How does an antibody grip a surface that mixes acidic side chains, which are costly to strip of water, with hydrophobic ones that favor burial? This site on a PqqD family protein from Rhodobacterales poses that problem. All structures here are predicted, and the outcomes are computed from them rather than measured.

Target sequence: MKLSLHDIIEKREHQLEADIGPETLMMRVESGHYFSVEETGQAIWRSIEGSTSVSGIIDLLLAEYDVDRGICEVQTMSFLNDLLDHGLIIRVGTNETLSGSGE

Starting antibody Fv: VH: QVQLVQSGAEVKKPGASVKLSCKASGFTGKRRIISWVRQAPGQGLEWMGEILLKDGETNYAQKFQGRVTITADTSTSTAYMELSSLRSEDTAVYYCARIIQVPNFYGRGRFYGLFGSWGQGTLVTVSS VL: DIQMTQSPSSLSASVGDKVTITCHASQGISNYLAWYQQKPGKAPKPLIYAASKLLSGVPSRFSGGGSGADYTLTISSLQPEDFATYYCQQNYDYPWTFGQGTKVEIK

The two are predicted to dock like this:
């Protein structure tokens, strides 16, 4: 089940995190599977504080990088879906206000 | 949409210099990079260098080091490329191009670079 | 500098043919590779970034593949508007370098 731009996500609990040089390692305590990110992926991971909108993450990236919105959305959604598939984040809601503007 | 508008064609004699401009509009991010790429008649594409508009940081191809100077005016979003000591083999179409920075979340690099938007090109002819 | 070598330098094909262009880097470039199309008298147009990611608005008959040092651009069913020169370009390390180009001619 893939994320949409209007989804709200959170980091799943019971993870170990460590910064090792330029990287952040994240590990699911229950499975021992780990995931490593650096630079942009690290910045996104750090930006997830409590309930975080997918569109909000994309807006942060568009402010930092010179990239077209469509390209940024595709790449960011691919990354977030990988995090979701590895159990590192969870969907906790949908921002109906964003999708419902103009009804 | 990023649009890049270049200065007009130039005819120069050997030994002269040329300074080309590239006015950019429609940038969205803080890290705005303009590259210069040239193409001699019937030849392929050759990257010359680039500038980060915000702070003027440059990178040049070694081949052009010492002859090329890339500058920027952030107030007008304009990049400039000056090439000195012109020779006939410098006859080419000179393009400016925006580097699209596609985030790389998995690797050690910051982004996948892509020349996403190109100016219309400026023909520089060097002849005696 | 990372040298980029394309094969073939030119090719002729019929409308509907499958066309494959290869790009060899002098070292591994970890998918930091883009493909461009250039028609006569025009600036290059980007097609693919990150070796295999298709830009919006580029027809789905275009695809990119490969890894390490060896990459491909494939046109699954060549159309008349695909007559152009194609360039690969690495953005793994400075200086950015292009392949020498592959001219695709329609029979």
């Amino acid at each position: 089940m893939k994320l949409s731009l209007h989804d709200i996500i959170e980091k799943r609990e019971h993870q170990l995190e460590a910064d090792i040089g330029p990287e952040t390692l994240m590990m699911r305590v229950e499975s021992g599977h780990y995931f490593s990110v650096e630079e942009t992926g690290q910045a996104i991971w750090r930006s997830i504080e409590g309930s975080t909108s997918v569109s909000g993450i994309i807006d942060l990236l568009l402010a930092e990088y010179d990239v077209d919105r469509g390209i940024c959305e595709v790449q960011t959604m691919s990354f977030l879906n990988d995090l979701l598939d590895h159990g590192l984040i969870i969907r906790v809601g949908t921002n109906e206000t964003l999708s419902g503007s103009g009804e | 949409q990023v649009q890049l508008v270049q200065s007009g064609a130039e005819v120069k004699k050997p030994g002269a210099s040329v300074k080309l401009s590239c006015k950019a509009s429609g940038f969205t991010g803080k890290r705005r990079i303009i590259s210069w790429v040239r193409q001699a008649p019937g030849q392929g594409l050759e990257w010359m260098g680039e500038i980060l508009l915000k702070d003027g940081e440059t990178n040049y191809a070694q081949k052009f080091q010492g002859r090329v100077t890339i500058t920027a005016d952030t107030s007008t979003s304009t990049a400039y490329m000056e090439l000195s000591s012109l020779r006939s083999e410098d006859t080419a179409v000179y393009y400016c191009a925006r580097i699209i920075q596609v985030p790389n979340f998995y690797g050690r690099g910051r982004f996948y670079g892509l020349f996403g938007s190109w100016g219309q090109g400026t023909l520089v002819t060097v002849s005696s | 500098d990372i040298q980029m070598t394309q094969s073939p330098s030119s090719l002729s094909a019929s409308v509907g043919d499958k066309v494959t262009i290869t790009c060899h880097a002098s070292q591994g470039i970890s998918n930091y590779l883009a493909w461009y199309q250039q028609k006569p008298g025009k600036a290059p147009k980007p097609l693919i970034y990150a070796a295999s990611k298709l830009l919006s608005g580029v027809p789905s008959r275009f695809s990119g593949g490969g890894s390490g040092a060896d990459y491909t651009l494939t046109i699954s069913s060549l159309q008349p508007e695909d007559f152009a020169t194609y360039y690969c370009q690495q953005n793994y390390d400075y200086p950015w370098t292009f392949g020498q180009g592959t001219k695709v001619e329609i029979k």

The prefixes H: and L: mark the binder's heavy and light chains, each numbered sequentially, and unprefixed residues belong to the target. Each variant is compared with the parent, the best design so far.

## Variant 1

How does H:R98M, at the base of CDR-H3, affect recognition of the target?

Prediction: Recognition suffers greatly. H:Arg98 rests against Asp66 and forms salt bridges with Asp66 and Asp68. Neutral methionine cannot pair with this acidic loop, which may explain why no reliable pose emerges.

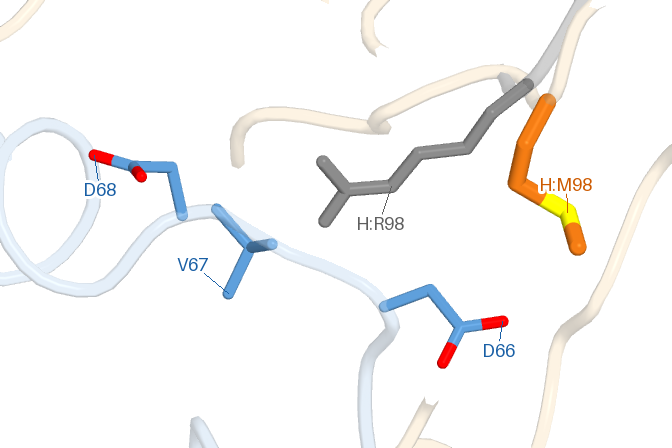
H:R98M is shown with the old side chain gray, the new one orange, and target Asp66, Val67 and Asp68 blue. Throughout, dashed lines are the polar contacts of just the one model drawn; some don't hold up in repeat predictions, and the text doesn't count them.

## Variant 2

Is H:F27N, in CDR-H1, likely to make the binder stickier?

Prediction: No, likely less sticky. H:Phe27 lies against Asp66, whereas the asparagine variant cannot be placed confidently. The ring may support this edge of the interface better than a small amide.

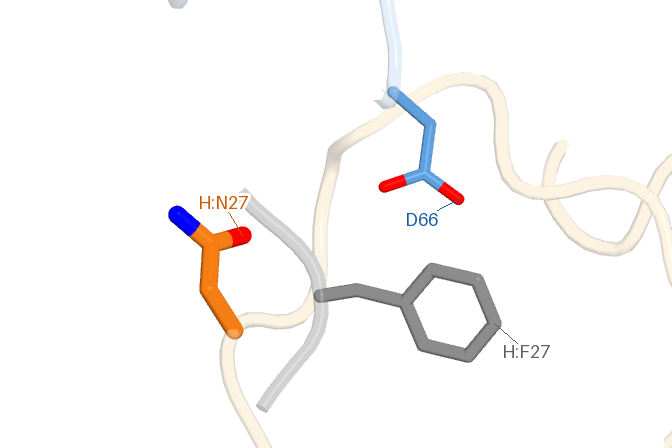
H:F27N is overlaid on the parent's pose beside Asp66.

## Variant 3

What is the binding outcome of H:R98Y?

Prediction: Severely impaired binding. Tyrosine offers bulk and a hydroxyl but cannot replace the salt bridges to Asp66 and Asp68. The pose is again uncertain, suggesting that size cannot substitute for charge.

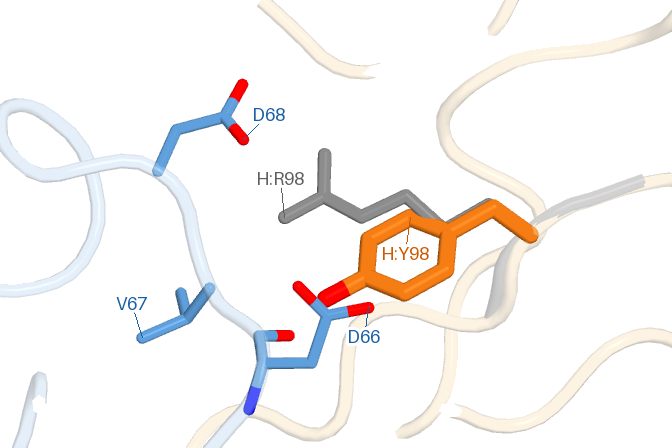
H:R98Y is overlaid on the parent's pose near Asp66, Val67 and Asp68.

## Variant 4

Should the CDR-H2 variant H:D55S bind worse than the parent?

Prediction: No, about the same. Neither aspartate nor serine touches the target consistently, so this charge seems unimportant. The parent stays.

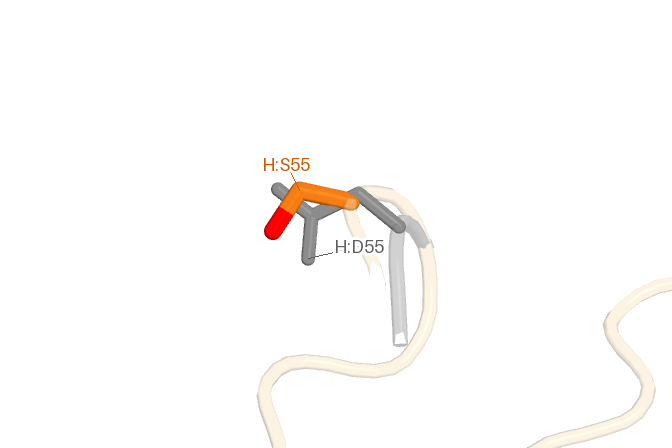
H:D55S appears with no target residue close enough to draw.

## Variant 5

Does H:R98N push affinity up or down?

Prediction: Down. Asparagine is polar but short and neutral, and the salt-bridged arrangement gives way to an uncertain pose. The loss is milder than with methionine or tyrosine, but all three point to arginine's charge and reach.

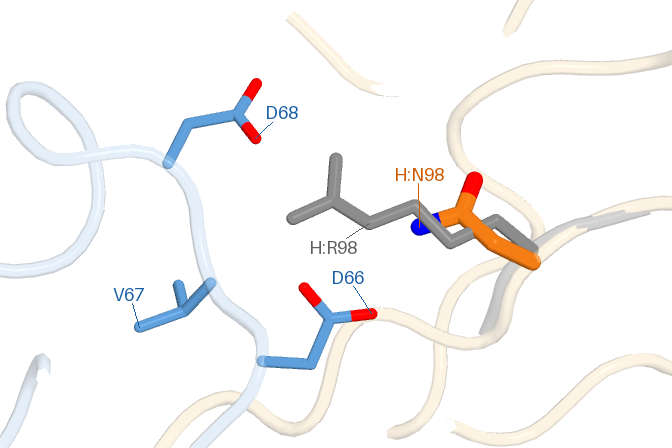
H:R98N is overlaid on the parent's pose near Asp66, Val67 and Asp68.

## Variant 6

What does H:V102I/L:K53N do to recognition?

Prediction: Recognition improves, and both mutations carry forward. In CDR-H3, H:Ile102 keeps valine's contacts with the helix residues Ile71 and Gln75, while L:Asn53 in CDR-L2, like lysine, only grazes Gln75. H:Arg110 and H:Phe111 gain packing against Tyr65. Isoleucine's extra carbon may improve the fit, but neither mutation is tested alone.

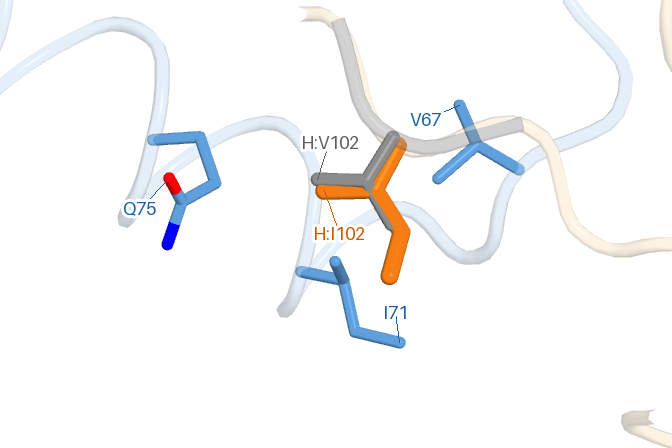
H:V102I is shown with Val67, Ile71 and Gln75.

## Variant 7

Is H:R110Y, in CDR-H3, likely to make the binder stickier?

Prediction: No, likely less sticky. H:Arg110 lies against Glu39 and Tyr65 and makes a backbone hydrogen bond to Thr40. Tyrosine keeps these and adds contacts with Glu39 and Thr40, so contacts alone do not explain the loss. Removing positive charge near an acidic surface might.

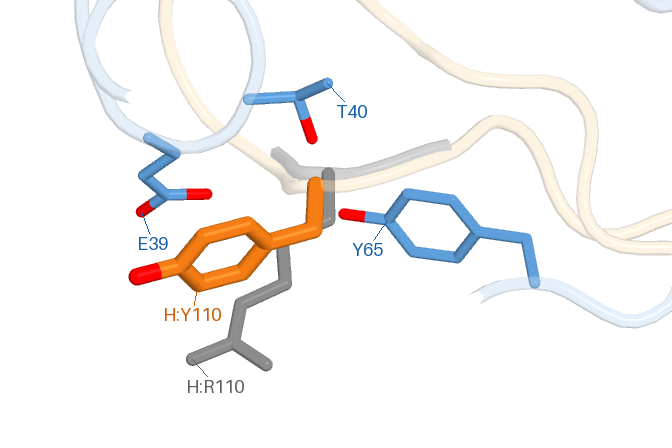
H:R110Y is shown with Glu39, Thr40 and Tyr65.

## Variant 8

How would you characterise binding after H:G109H, in CDR-H3?

Prediction: Improved binding, and the mutation is kept. Histidine, like glycine, only brushes Glu39, so direct contacts leave the gain unexplained. In this new parent, neighboring H:Arg110 also forms a salt bridge with Glu64 and a backbone hydrogen bond to Tyr65.

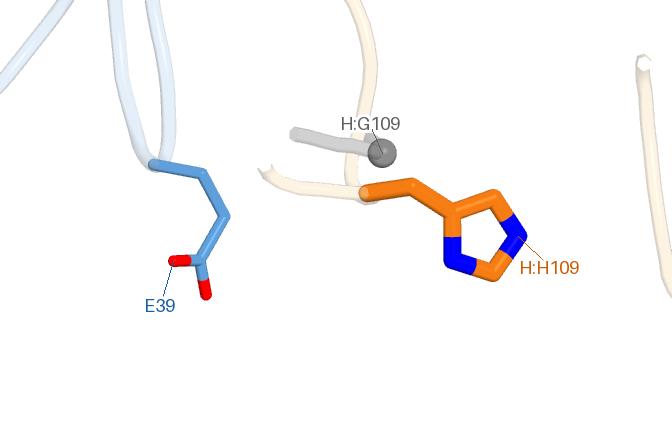
H:G109H is shown beside Glu39.

## Variant 9

Should the CDR-H3 variant H:I100L/H:R110K bind worse than the parent?

Prediction: Yes, worse. Leucine preserves the contact of H:Ile100 with Val67. Lysine keeps the charge but loses the Glu64 salt bridge and the Tyr65 hydrogen bond. Gln75 also switches its hydrogen bond from H:Tyr112 to L:Tyr49. Either mutation could be responsible.

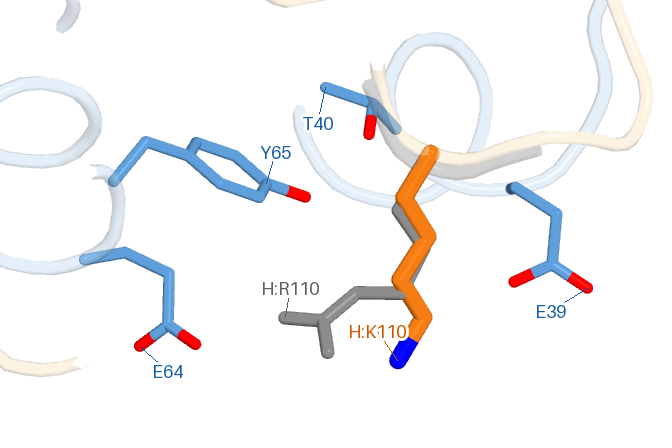
H:R110K is shown with Glu39, Thr40, Glu64 and Tyr65.

## Variant 10

Does the framework mutation L:Y49I move affinity up or down?

Prediction: Neither direction, it seems, so the parent stays. L:Tyr49 leans on Ile71 and Gln75, whereas isoleucine makes no lasting contact, and the H:Tyr112 hydrogen bond to Gln75 disappears. These interactions appear dispensable here.

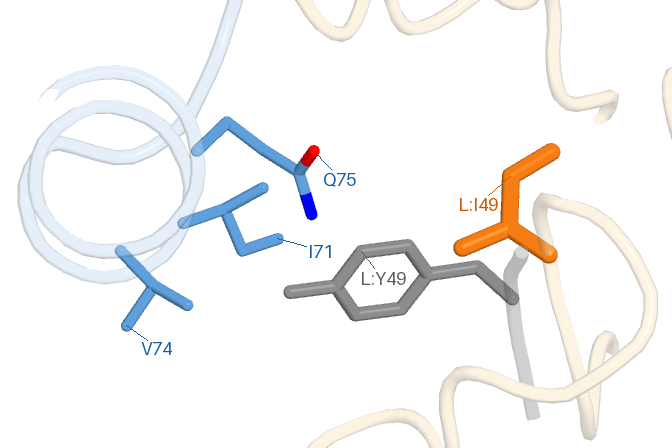
L:Y49I is shown with Ile71, Val74 and Gln75.

## Variant 11

How does H:R110H affect recognition?

Prediction: Recognition suffers. Histidine retains the packing and gains a hydrogen bond to Glu39, but loses the Glu64 salt bridge and the Tyr65 hydrogen bond. A short, mostly neutral ring probably complements this acidic patch less well.

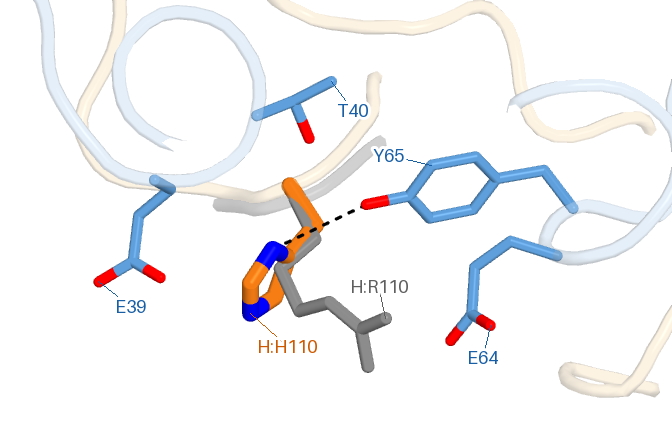
H:R110H is shown with Glu39, Thr40, Glu64 and Tyr65.

## Variant 12

Is H:I100M likely to give a stickier binder?

Prediction: No, likely less sticky. Methionine reaches beyond isoleucine's partner Val67 to Asp68 and Ile71. However, H:Gln101 loses packing against Asp66, H:Ile102 loses Gln75, and the Gln75 hydrogen bond moves from H:Tyr112 to L:Tyr49. The longer side chain may unsettle its neighbors.

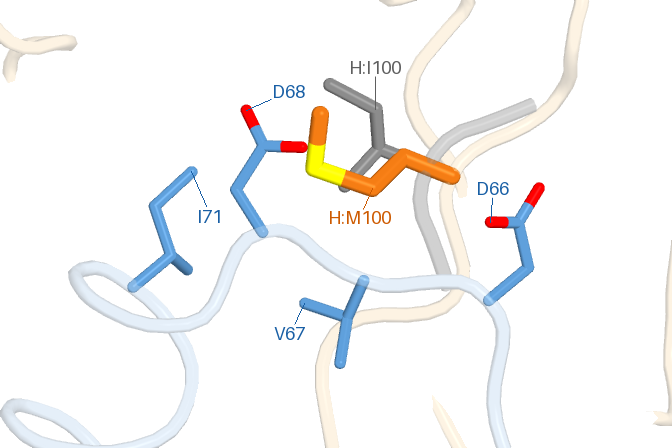
H:I100M is shown with Asp66, Val67, Asp68 and Ile71.

## Variant 13

What is the binding outcome of H:F27R/H:R110F/L:N53Q?

Prediction: Severely impaired binding. H:Arg27 turns a glancing contact with Asp66 into a salt bridge, and L:Gln53 still only skims Gln75. H:Phe110 loses arginine's contacts with Glu64 and Tyr65, and H:Tyr112 loses its bond to Gln75. The result echoes the other rings at H:110, although the mutations' effects cannot be separated.

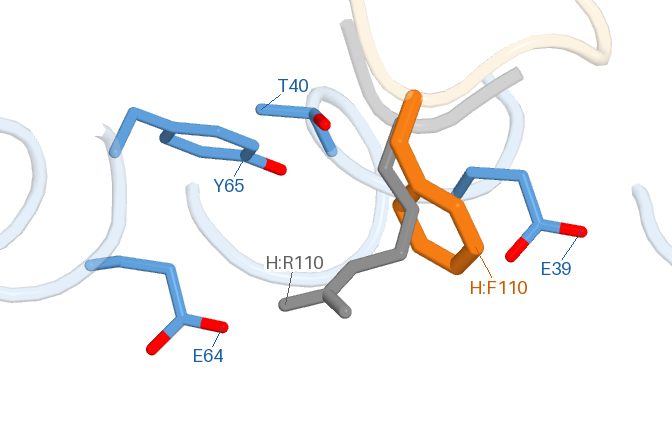
H:R110F is shown with Glu39, Thr40, Glu64 and Tyr65.

## Variant 14

Should H:I102L bind worse than the parent?

Prediction: Yes, far worse. Isoleucine touches both Ile71 and Gln75, while leucine keeps only Ile71. Since the two are isomers, shape is the likely cause: branching next to the backbone, as in valine and isoleucine, seems to suit this helix face.

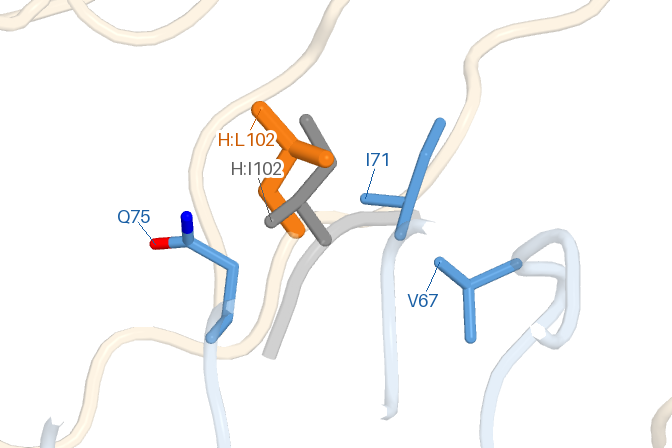
H:I102L is shown with Val67, Ile71 and Gln75.

## Variant 15

Does H:I100L/H:R110H push affinity up or down?

Prediction: Sharply down. Leucine still meets Val67, while histidine again trades the bonds to Glu64 and Tyr65 for one to Glu39. H:Tyr112 loses its Gln75 bond, and gains elsewhere with Asp66, Glu38 and Gln75 do not compensate. The drop exceeds that of H:R110H alone, suggesting that leucine adds a cost.

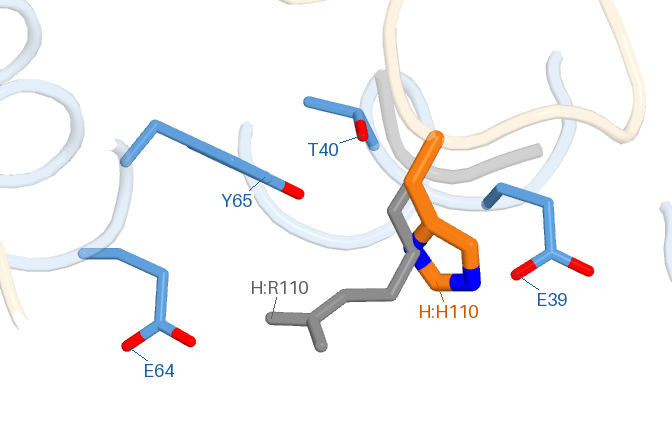
H:R110H is shown with Glu39, Thr40, Glu64 and Tyr65.

## Variant 16

What does H:P103E, in CDR-H3, do to recognition?

Prediction: Recognition suffers greatly. H:Pro103 nestles against Leu61, Tyr65 and Val67, whereas the glutamate variant has no dependable pose. It probably both loosens the loop and forces a charge against hydrophobic residues.

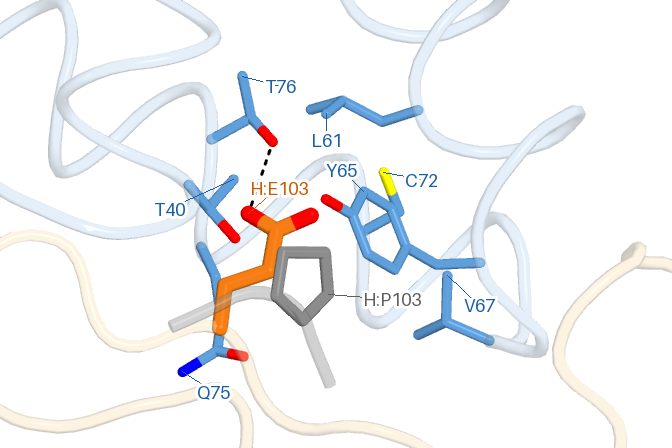
H:P103E is shown among target residues including Leu61, Tyr65 and Val67.

## Variant 17

Is H:I99V/H:G107S/H:R110K, all in CDR-H3, likely to make the binder stickier?

Prediction: Yes, likely stickier, and all three are kept. Like their predecessors, H:Val99 only grazes Asp66, and H:Ser107 only grazes Glu38 and Glu39. Lysine again gives up the bonds to Glu64 and Tyr65. H:Phe105 loses Ile44, but it and H:Arg108 gain backbone hydrogen bonds to Glu38. The loop may sit better against that strand, though no single mutation can be credited.

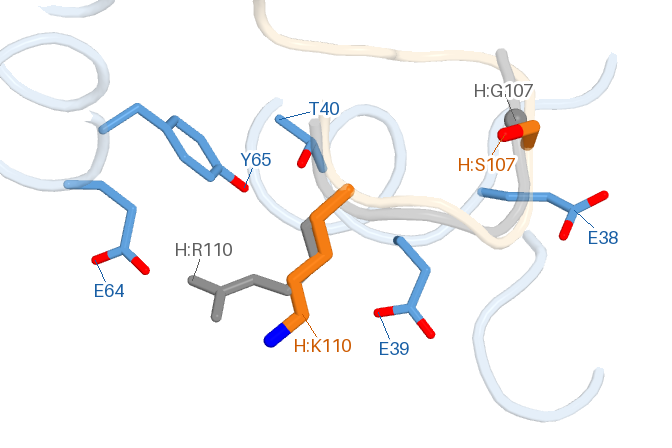
H:G107S/H:R110K is shown with Glu38, Glu39, Thr40, Glu64 and Tyr65.

## What the predictions favor

The best design is variant 17, which carries H:I99V/H:V102I/H:G107S/H:G109H/H:R110K/L:K53N and is predicted to bind far better than the start, with a confidently modelled interface.

Final sequence: VH: QVQLVQSGAEVKKPGASVKLSCKASGFTGKRRIISWVRQAPGQGLEWMGEILLKDGETNYAQKFQGRVTITADTSTSTAYMELSSLRSEDTAVYYCARVIQIPNFYSRHKFYGLFGSWGQGTLVTVSS VL: DIQMTQSPSSLSASVGDKVTITCHASQGISNYLAWYQQKPGKAPKPLIYAASNLLSGVPSRFSGGGSGADYTLTISSLQPEDFATYYCQQNYDYPWTFGQGTKVEIK

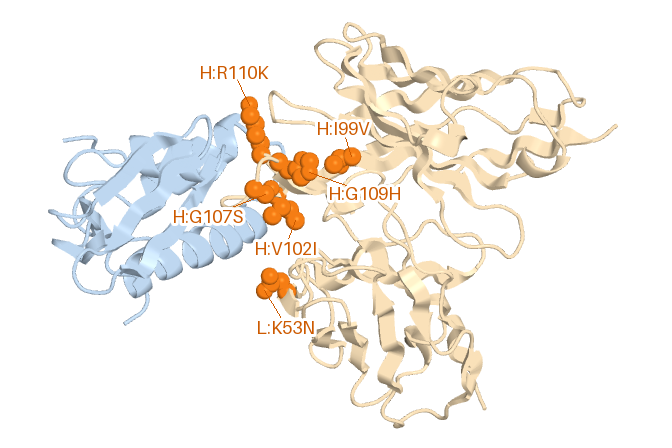
The final complex shows the target in pale blue, the binder in pale orange, and side chains that differ from the start as orange spheres.

CDR-H3 carries most of the modelled interface. The predictions favor positive side chains facing the acidic loops: arginine at H:98 for Asp66 and Asp68, and arginine or lysine at H:110 near Glu39. Lysine succeeds only alongside H:I99V/H:G107S, where the Glu64 salt bridge appears unnecessary. Histidine is favored over glycine at H:109, for unclear reasons.

The hydrophobic surface favors particular shapes: H:Ile100 against Val67 and Ile71, H:Ile102 against Ile71 and Gln75, and H:Pro103 against Leu61 and Tyr65. H:Phe105 and H:Tyr106 cover Phe79, H:Tyr106 hydrogen-bonds to Asp82, and the backbones of H:Gln101 and H:Phe105 pair with Asp66 and Glu38 respectively, although no variant tests these positions.

The predictions argue against neutral residues at H:98, aromatic rings at H:110, asparagine at H:27, leucine at H:102, glutamate at H:103, and methionine or probably leucine at H:100.